# Redesigning a minibinder against an OB domain-containing protein

The target is an OB domain-containing protein from Actinomycetes.

Target sequence: MTDDDATTPLPLVRVREVLDGDVPDGTHVVAHGTLEDVTVKTNQQTGQWAMGRLVDGNDSIDFWMFPRAFARTGRSCVETAGPIAATACVSGPPERTALIINSIERIEPHP

Starting binder sequence: EFYIFVKILDKKELKKFAKELNKIFGEADDIEELKKGVRKLLKKFGKINKKVKKFVKKIKYEYIIPFVIDFLEYIDEHYEELLQ

Backbone model:
């Protein structure tokens, strides 16, 4: 299989588009930004999970990373200071919209 | 909606719901598995508590994640009371 035969990638969306309600609840997306105000919580039964903000320019949105996703991602990656690409699901009604992040990849600035 | 839910459970029911919710939250692989698990939990409690049954009929699927988030914050605030 060549790169040209890859499955359709998830749509890249701006945080503003999600906040404006242009991306329906349940949609799987990629969003770029930086993670800020990250809090890691621990529960003896769940392990660790994280919450915070994904910041895209002047816009920001709540994010949550549930325990299984956090375990796959690791704390150091969630606390990355630089730009990231989040694979996430848009969740909630307009007044409570958040990104449920399934995975994070660092966006490497080219040297 | 969350405020209504915590008021309709007695203390024993609330403790049991909190423990079962924690388990679902920790074991779910993705958001849809979490939503389905929580909906099943709500229906389970609705069989023994008529006010929960009414709540389950009213809660829309898109509000399940906000409900979980609110409950997890409530559990965090009341940890010793709920999980001991």
């Amino acid at each position: 299989m060549t790169d040209d035969d890859a499955t359709t990638p998830l749509p890249l969306v701006r945080v503003r588009e999600v906040l404006d309600g242009d991306v329906p609840d349940g949609t799987h997306v990629v969003a770029h930004g930086t993670l800020e105000d990250v809090t890691v919580k621990t529960n003896q039964q769940t392990g660790q999970w994280a919450m915070g903000r994904l910041v895209d320019g002047n816009d920001s949105i709540d994010f949550w990373m549930f325990p299984r996703a956090f375990a796959r991602t690791g704390r150091s990656c969630v606390e990355t200071a630089g730009p990231i690409a989040a694979t996430a699901c848009v969740s909630g009604p307009p007044e409570r919209t958040a990104l449920i992040i399934n995975s994070i990849e660092r966006i490497e600035p080219h040297p | 909606e969350f405020y209504i839910f915590v008021k309709i459970l007695d203390k024993k029911e609330l403790k049991k719901f909190a423990k079962e919710l924690n388990k679902i939250f920790g074991e779910a692989d993705d958001i849809e598995e979490l939503k389905k698990g929580v909906r099943k939990l709500l229906k389970k409690f609705g069989k023994i508590n008529k006010k929960v049954k009414k709540f389950v009929k009213k809660i829309k699927y898109e509000y399940i994640i906000p409900f979980v988030i609110d409950f997890l914050e409530y559990i965090d605030e009341h940890y010793e009371e709920l999980l001991q």

All structures and outcomes here are computed predictions, not measurements.

1. The first candidate combines Asp10Ser, Ile65Thr and Ile69Val, and the predicted result is a neutral change. In the binder's fifth helix, Ile65 rests against target Phe66 and Ser91, whereas threonine uses its hydroxyl to hydrogen-bond to Ser91, perhaps offsetting the lost packing. The smaller Val69 still reaches target Trp64, and loop position 10 makes no lasting contact either way. The starting design remains the current lead.

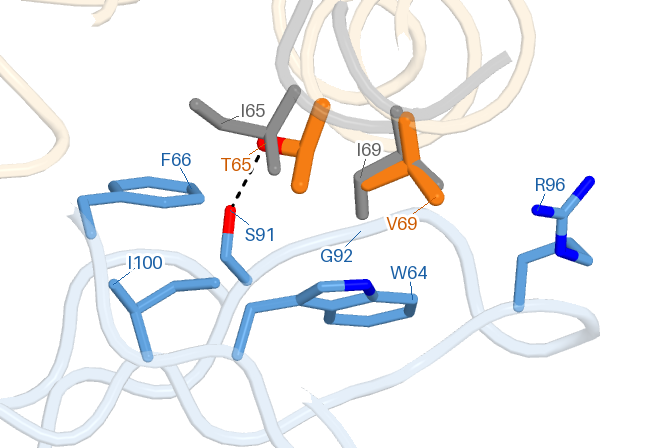
Ile65Thr and Ile69Val near target Trp64, Phe66 and Ser91, with old side chains in gray, new ones in orange and target residues in blue. Throughout, dashed lines are the polar contacts of just the one model drawn; the description keeps to bonds found in a majority of the models.

2. Pro66Glu versus the current lead: weaker predicted binding. The proline, in helix 5, lies against target Gly92 and Arg96. Glutamate forms a salt bridge with Arg96 but leaves Gly92, and elsewhere binder Glu27 loses its backbone hydrogen bond to target Arg68. The charge pair apparently cannot replace the fit of the compact ring.

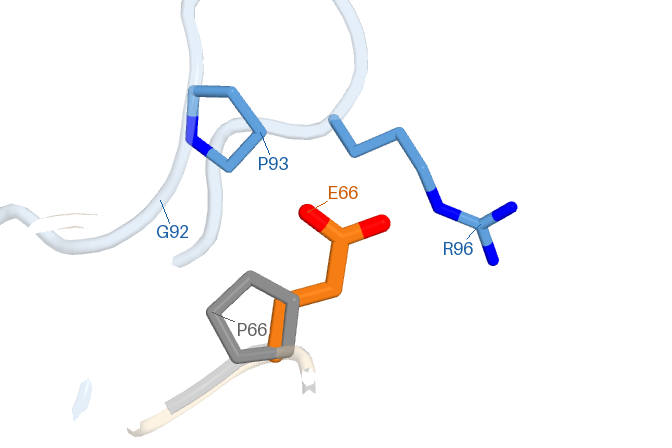
Pro66Glu beside target Gly92, Pro93 and Arg96.

3. After Tyr63Lys, the modelled interface is plausibly less stable. This helix 5 tyrosine lays its ring on target Pro93 and hydrogen-bonds to Glu95. Lysine could in principle pair with that glutamate, yet it only grazes Pro93, so the lost packing and hydrogen bond probably explain the decline.

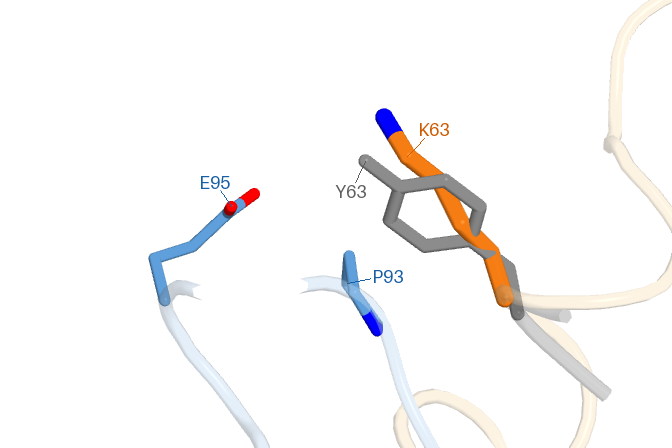
Tyr63Lys with target Pro93 and Glu95.

4. For the Asp29Thr variant, predicted affinity stays level. The aspartate reaches from a binder loop to form a salt bridge with target Arg68, which the uncharged threonine hardly touches. That bridge seems to contribute little, as is common for charge pairs open to water. Asp29 stays.

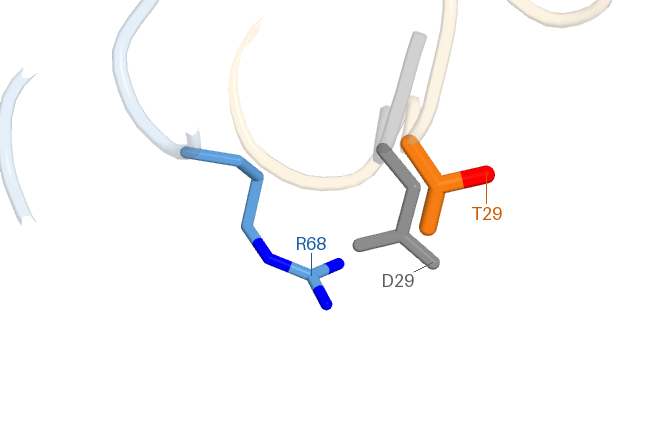
Asp29Thr next to target Arg68.

5. Predicted affinity after Leu72Ile stands above that of the current lead. Leucine at this helix 5 position has no stable contact with the target, but isoleucine settles against target Trp49 and Trp64. Binder Tyr79 also picks up target Asn43. The isomers are the same size, so branching nearer the backbone likely presents a better hydrophobic surface to the tryptophan rings. This candidate becomes the current lead.

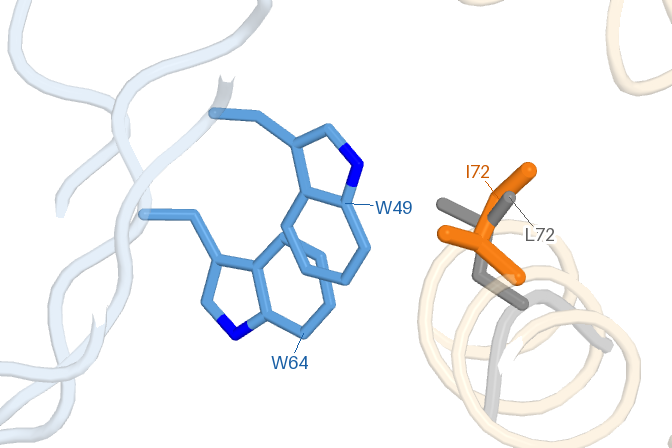
Leu72Ile with target Trp49 and Trp64.

6. Glu62Asn, placed in the current lead, leaves predicted binding where it was. The helix 5 glutamate leans on target Pro93, while the shorter, neutral asparagine only brushes Asp25, Gly92 and Pro93. Neither the charge nor the close contact looks essential, and the substitution is not kept.

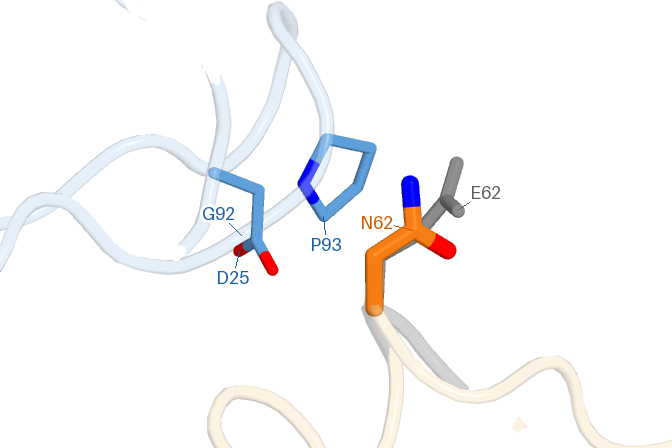
Glu62Asn near target Asp25, Gly92 and Pro93.

7. Lys19Val, Ala28Ser and Asp29Glu add up to a neutral change in the prediction. In the binder loop, the longer Glu29 lies along target Arg68 and forms salt bridges with both Arg68 and Arg72. Position 28 skims Arg68 as before, and Val19 in helix 2 gives up a faint contact with target Gln45. The extra charge pairing brings no evident gain, and the current lead is unchanged.

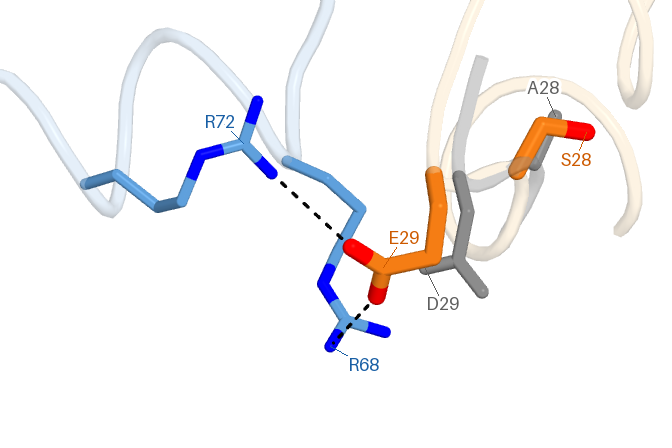
Asp29Glu and Ala28Ser beside target Arg68 and Arg72.

8. Leu34Glu, Tyr63Phe and Asp70Glu versus the current lead: weaker computed binding. Position 34 in helix 3 still meets target Phe66, but now sets a charge against its nonpolar ring. Phe63 contacts target Pro93 and Arg96 but lacks the hydroxyl that bonded to Glu95, and Glu70 loses the aspartate's salt bridge to Arg96. Any of these could hurt, and their effects cannot be separated here.

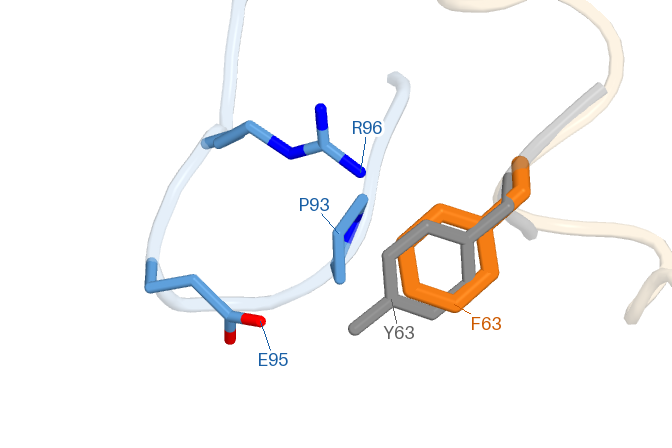
Tyr63Phe with target Pro93, Glu95 and Arg96.

9. With Glu27Gln, the modelled interface is plausibly as stable as before. Glu27, in helix 2, has a backbone hydrogen bond with target Arg68, which fades to a glancing contact with glutamine. As at position 29, a firm hold on this arginine seems optional. The current lead keeps Glu27.

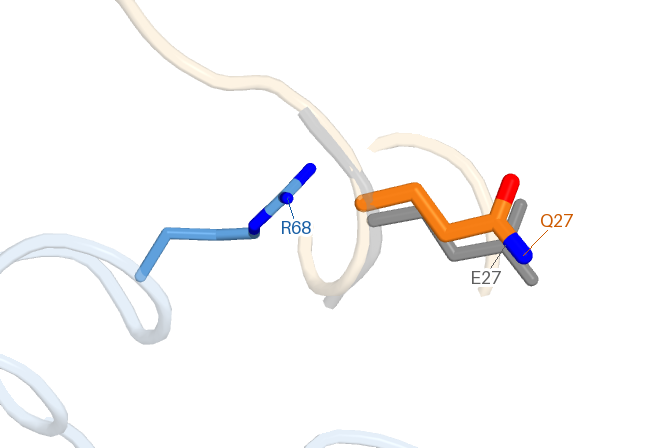
Glu27Gln next to target Arg68.

10. For the variant with Ile31Val, Ile69Val and Asp76Glu, predicted affinity rises. In helix 5, Asp76 forms a salt bridge with target Lys41; glutamate, one carbon longer, instead packs against and hydrogen-bonds to target Asn43 and Trp49. Val69 touches target Phe66 as well as Trp64, while Val31 in helix 3 preserves the contacts with target Cys89 and Ile100. The new hydrogen bonds are an appealing explanation, but no substitution is tested alone. All three pass into the current lead.

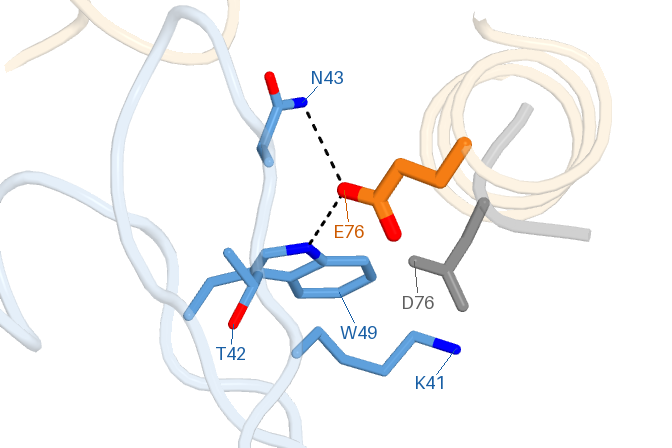
Asp76Glu among target Lys41, Thr42, Asn43 and Trp49.

11. Expected affinity after Glu73Gln is level with that of the current lead. Glu73, in helix 5, pairs with target Lys41 and rests on Trp49. Glutamine drops the salt bridge, stays on Trp49 and adds target Met51. Either the bridge matters little or the new packing makes up for it. Glu73 is retained.

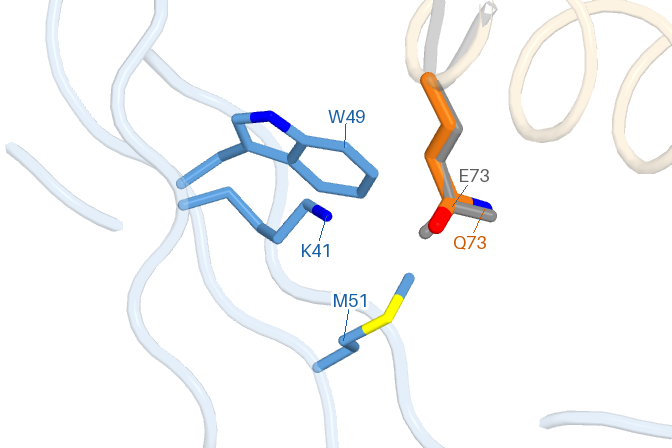
Glu73Gln with target Lys41, Trp49 and Met51.

12. Putting Glu62Ser into the current lead leaves computed binding unmoved. Glu62 now touches target Asp25 as well as Pro93, and the small serine keeps only Asp25. This again suggests that position 62 need not reach the proline. Serine is not adopted.

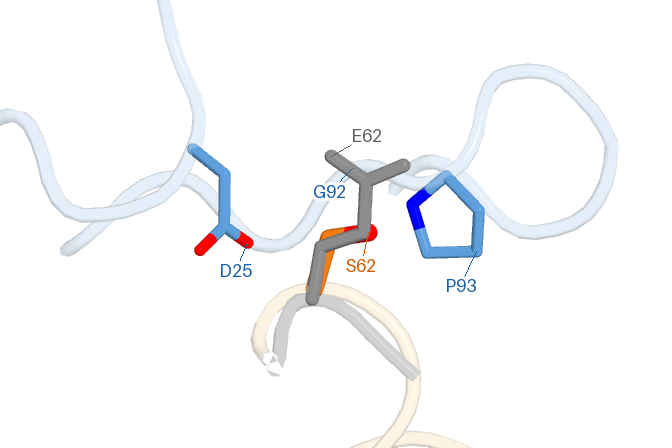
Glu62Ser near target Asp25, Gly92 and Pro93.

13. The prediction for Phe25Trp is a setback. From helix 2, Phe25 nestles against target Trp49, Phe66 and Pro67. Tryptophan keeps those partners, but binder Tyr63, Ile65 and Pro66 lose their packing on target Glu95, Ile100 and Pro93, respectively. The larger ring may fit only by nudging helix 5 out of place.

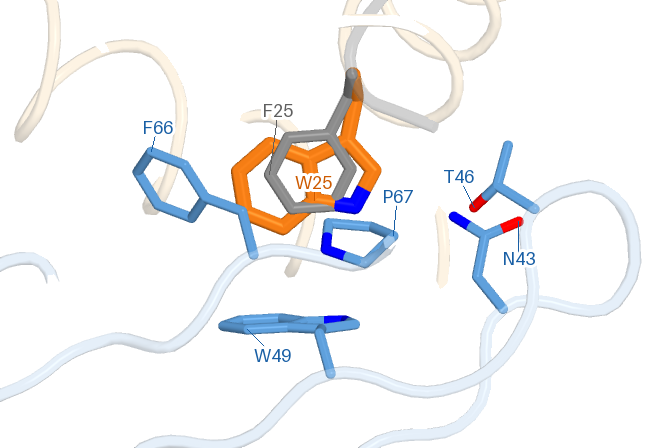
Phe25Trp among target Trp49, Phe66 and Pro67.

14. Leu34Phe, Ile65Leu and Gln84Asn versus the current lead: far weaker predicted binding. Leu65 holds on to target Phe66 and Ile100 but loses Trp64. The bulkier Phe34 still meets target Phe66, while binder Val69 no longer does, and Asn84 at the binder's end sheds a marginal contact with target Gln44. Disturbed packing around Phe66 is a reasonable guess, though no single substitution can be blamed.

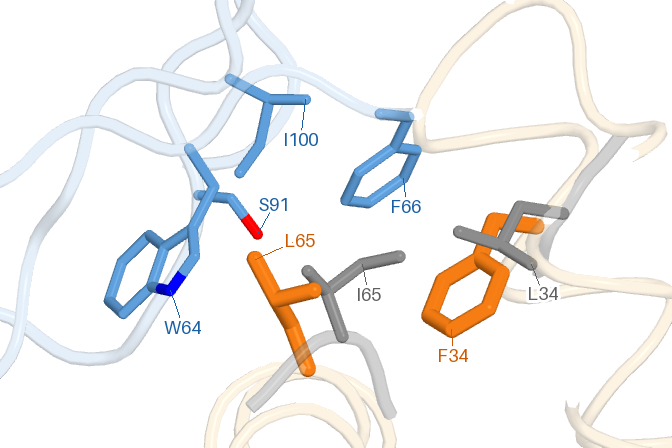
Ile65Leu and Leu34Phe with target Trp64, Phe66, Ser91 and Ile100.

15. After Glu62Gln, the predicted interface is plausibly just as stable. Glutamine matches glutamate in length and keeps the contacts with target Asp25 and Pro93. Removing a negative charge beside an aspartate might be expected to help, but no benefit appears, even with a new hydrogen bond from binder Glu32 to target His28. The current lead stands.

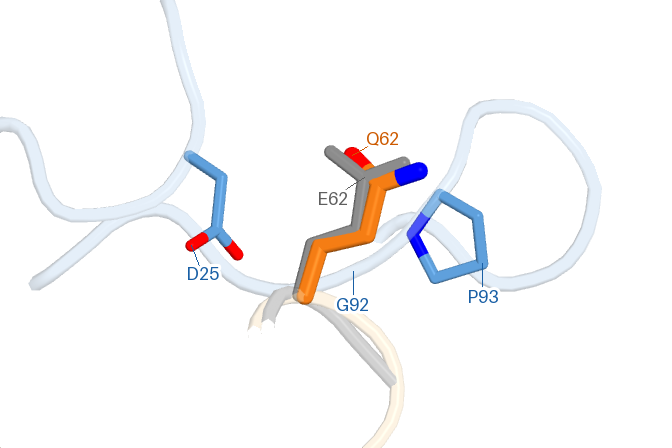
Glu62Gln beside target Asp25, Gly92 and Pro93.

16. For the Phe25Tyr variant, computed affinity falls. The ring still meets target Trp49, Phe66 and Pro67, but binder Ile65 slips from target Trp64 and Phe66 toward Ser91. The added hydroxyl may be hard to accommodate in this nonpolar patch, and as with tryptophan, the lost contacts show up in helix 5.

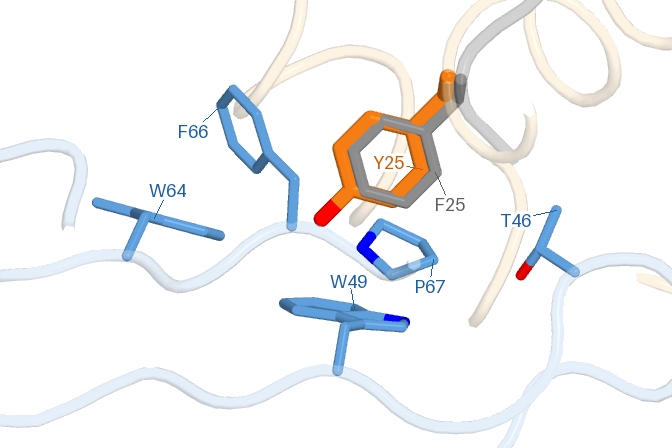
Phe25Tyr with target Trp49, Trp64, Phe66 and Pro67.

17. Predicted affinity after Phe25Leu, Ile65Leu and Leu83Met stands far below that of the current lead. Leu25 no longer reaches target Trp49, Leu65 again misses target Trp64, and Met83 in helix 5 loosens the contact with target Gln45. Reduced packing on the tryptophans is a likely cause. Ile65Leu also features in the steep drop of candidate 14, which makes it a suspect without isolating it.

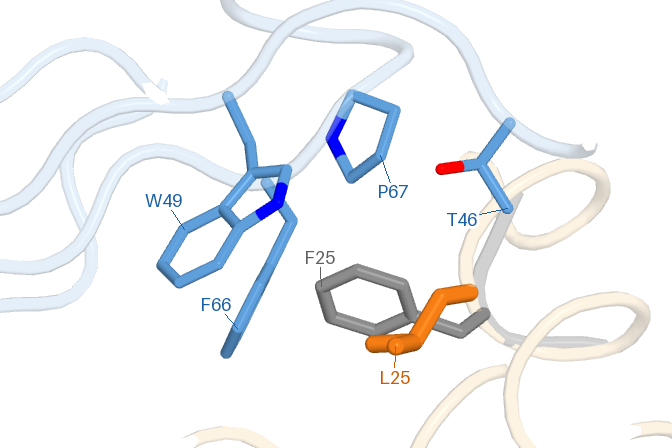
Phe25Leu near target Thr46, Trp49, Phe66 and Pro67.

18. Glu73Pro, placed in the current lead, shifts predicted binding unfavorably. Proline stays against target Trp49 and loses the salt bridge to Lys41. Glutamine gives up that bridge at no apparent cost, so the likelier problem is that proline, lacking a backbone amide hydrogen, distorts helix 5. Consistent with this, binder Ile65 loses target Trp64 and Ile100.

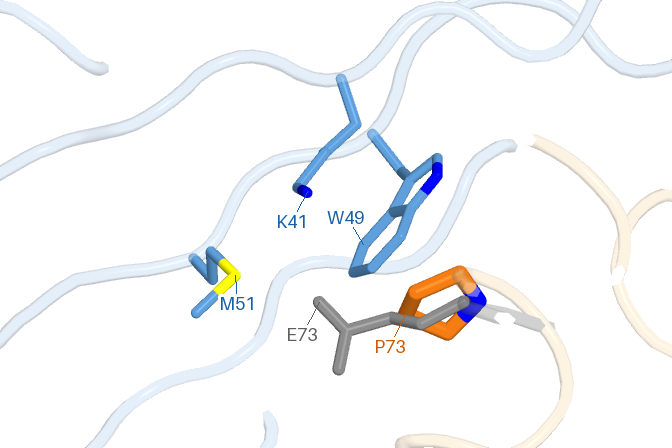
Glu73Pro with target Lys41, Trp49 and Met51.

The best design overall is candidate 10, which carries Ile31Val, Ile69Val, Leu72Ile and Asp76Glu. It is predicted to bind far better than the starting design, and its interface is modelled with confidence.

Final sequence: EFYIFVKILDKKELKKFAKELNKIFGEADDVEELKKGVRKLLKKFGKINKKVKKFVKKIKYEYIIPFVVDFIEYIEEHYEELLQ

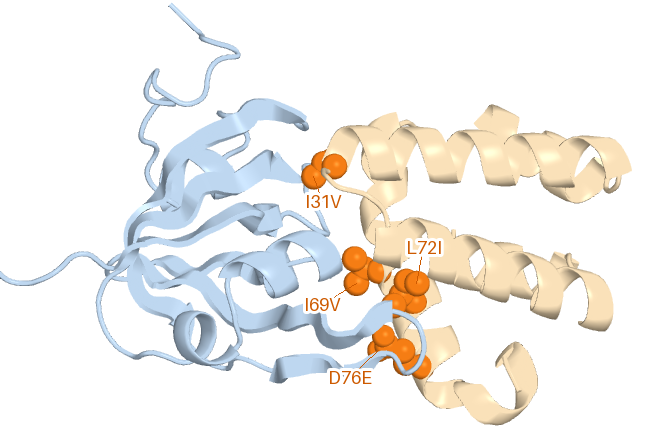
The whole final complex, with the target in pale blue, the binder in pale orange and side chains that differ from the start as orange spheres.

The predictions favor a binder that closely fits the target's aromatic Trp49, Trp64 and Phe66. At binder position 25, that means phenylalanine rather than tyrosine or tryptophan. Along helix 5, the favored design uses side chains that branch near the backbone: Ile65, Val69 and Ile72, with the clearest evidence for Ile72. From helix 3, Leu34 adds hydrophobic cover on target Phe66, and Val31 does so on Cys89 and Ile100.

Around this core, the predictions favor binder Tyr63, whose ring and hydroxyl suit target Pro93 and Glu95, and the compact Pro66. Glu76 has the reach to hydrogen-bond to target Asn43 and Trp49, and Asp70 pairs with target Arg96, though support for both comes from combined substitutions. Binder positions 27, 29 and 62 tolerate the polar alternatives tried, and position 73 accepts glutamine.

The predictions argue against enlarging Phe25, replacing Tyr63 or Pro66 with the charged residues tried, and putting proline at 73. Less certainly, they disfavor leucine at 25 or 65 and a charged or bulkier residue at 34. On this target, well-shaped packing appears to do more for predicted binding than extra salt bridges.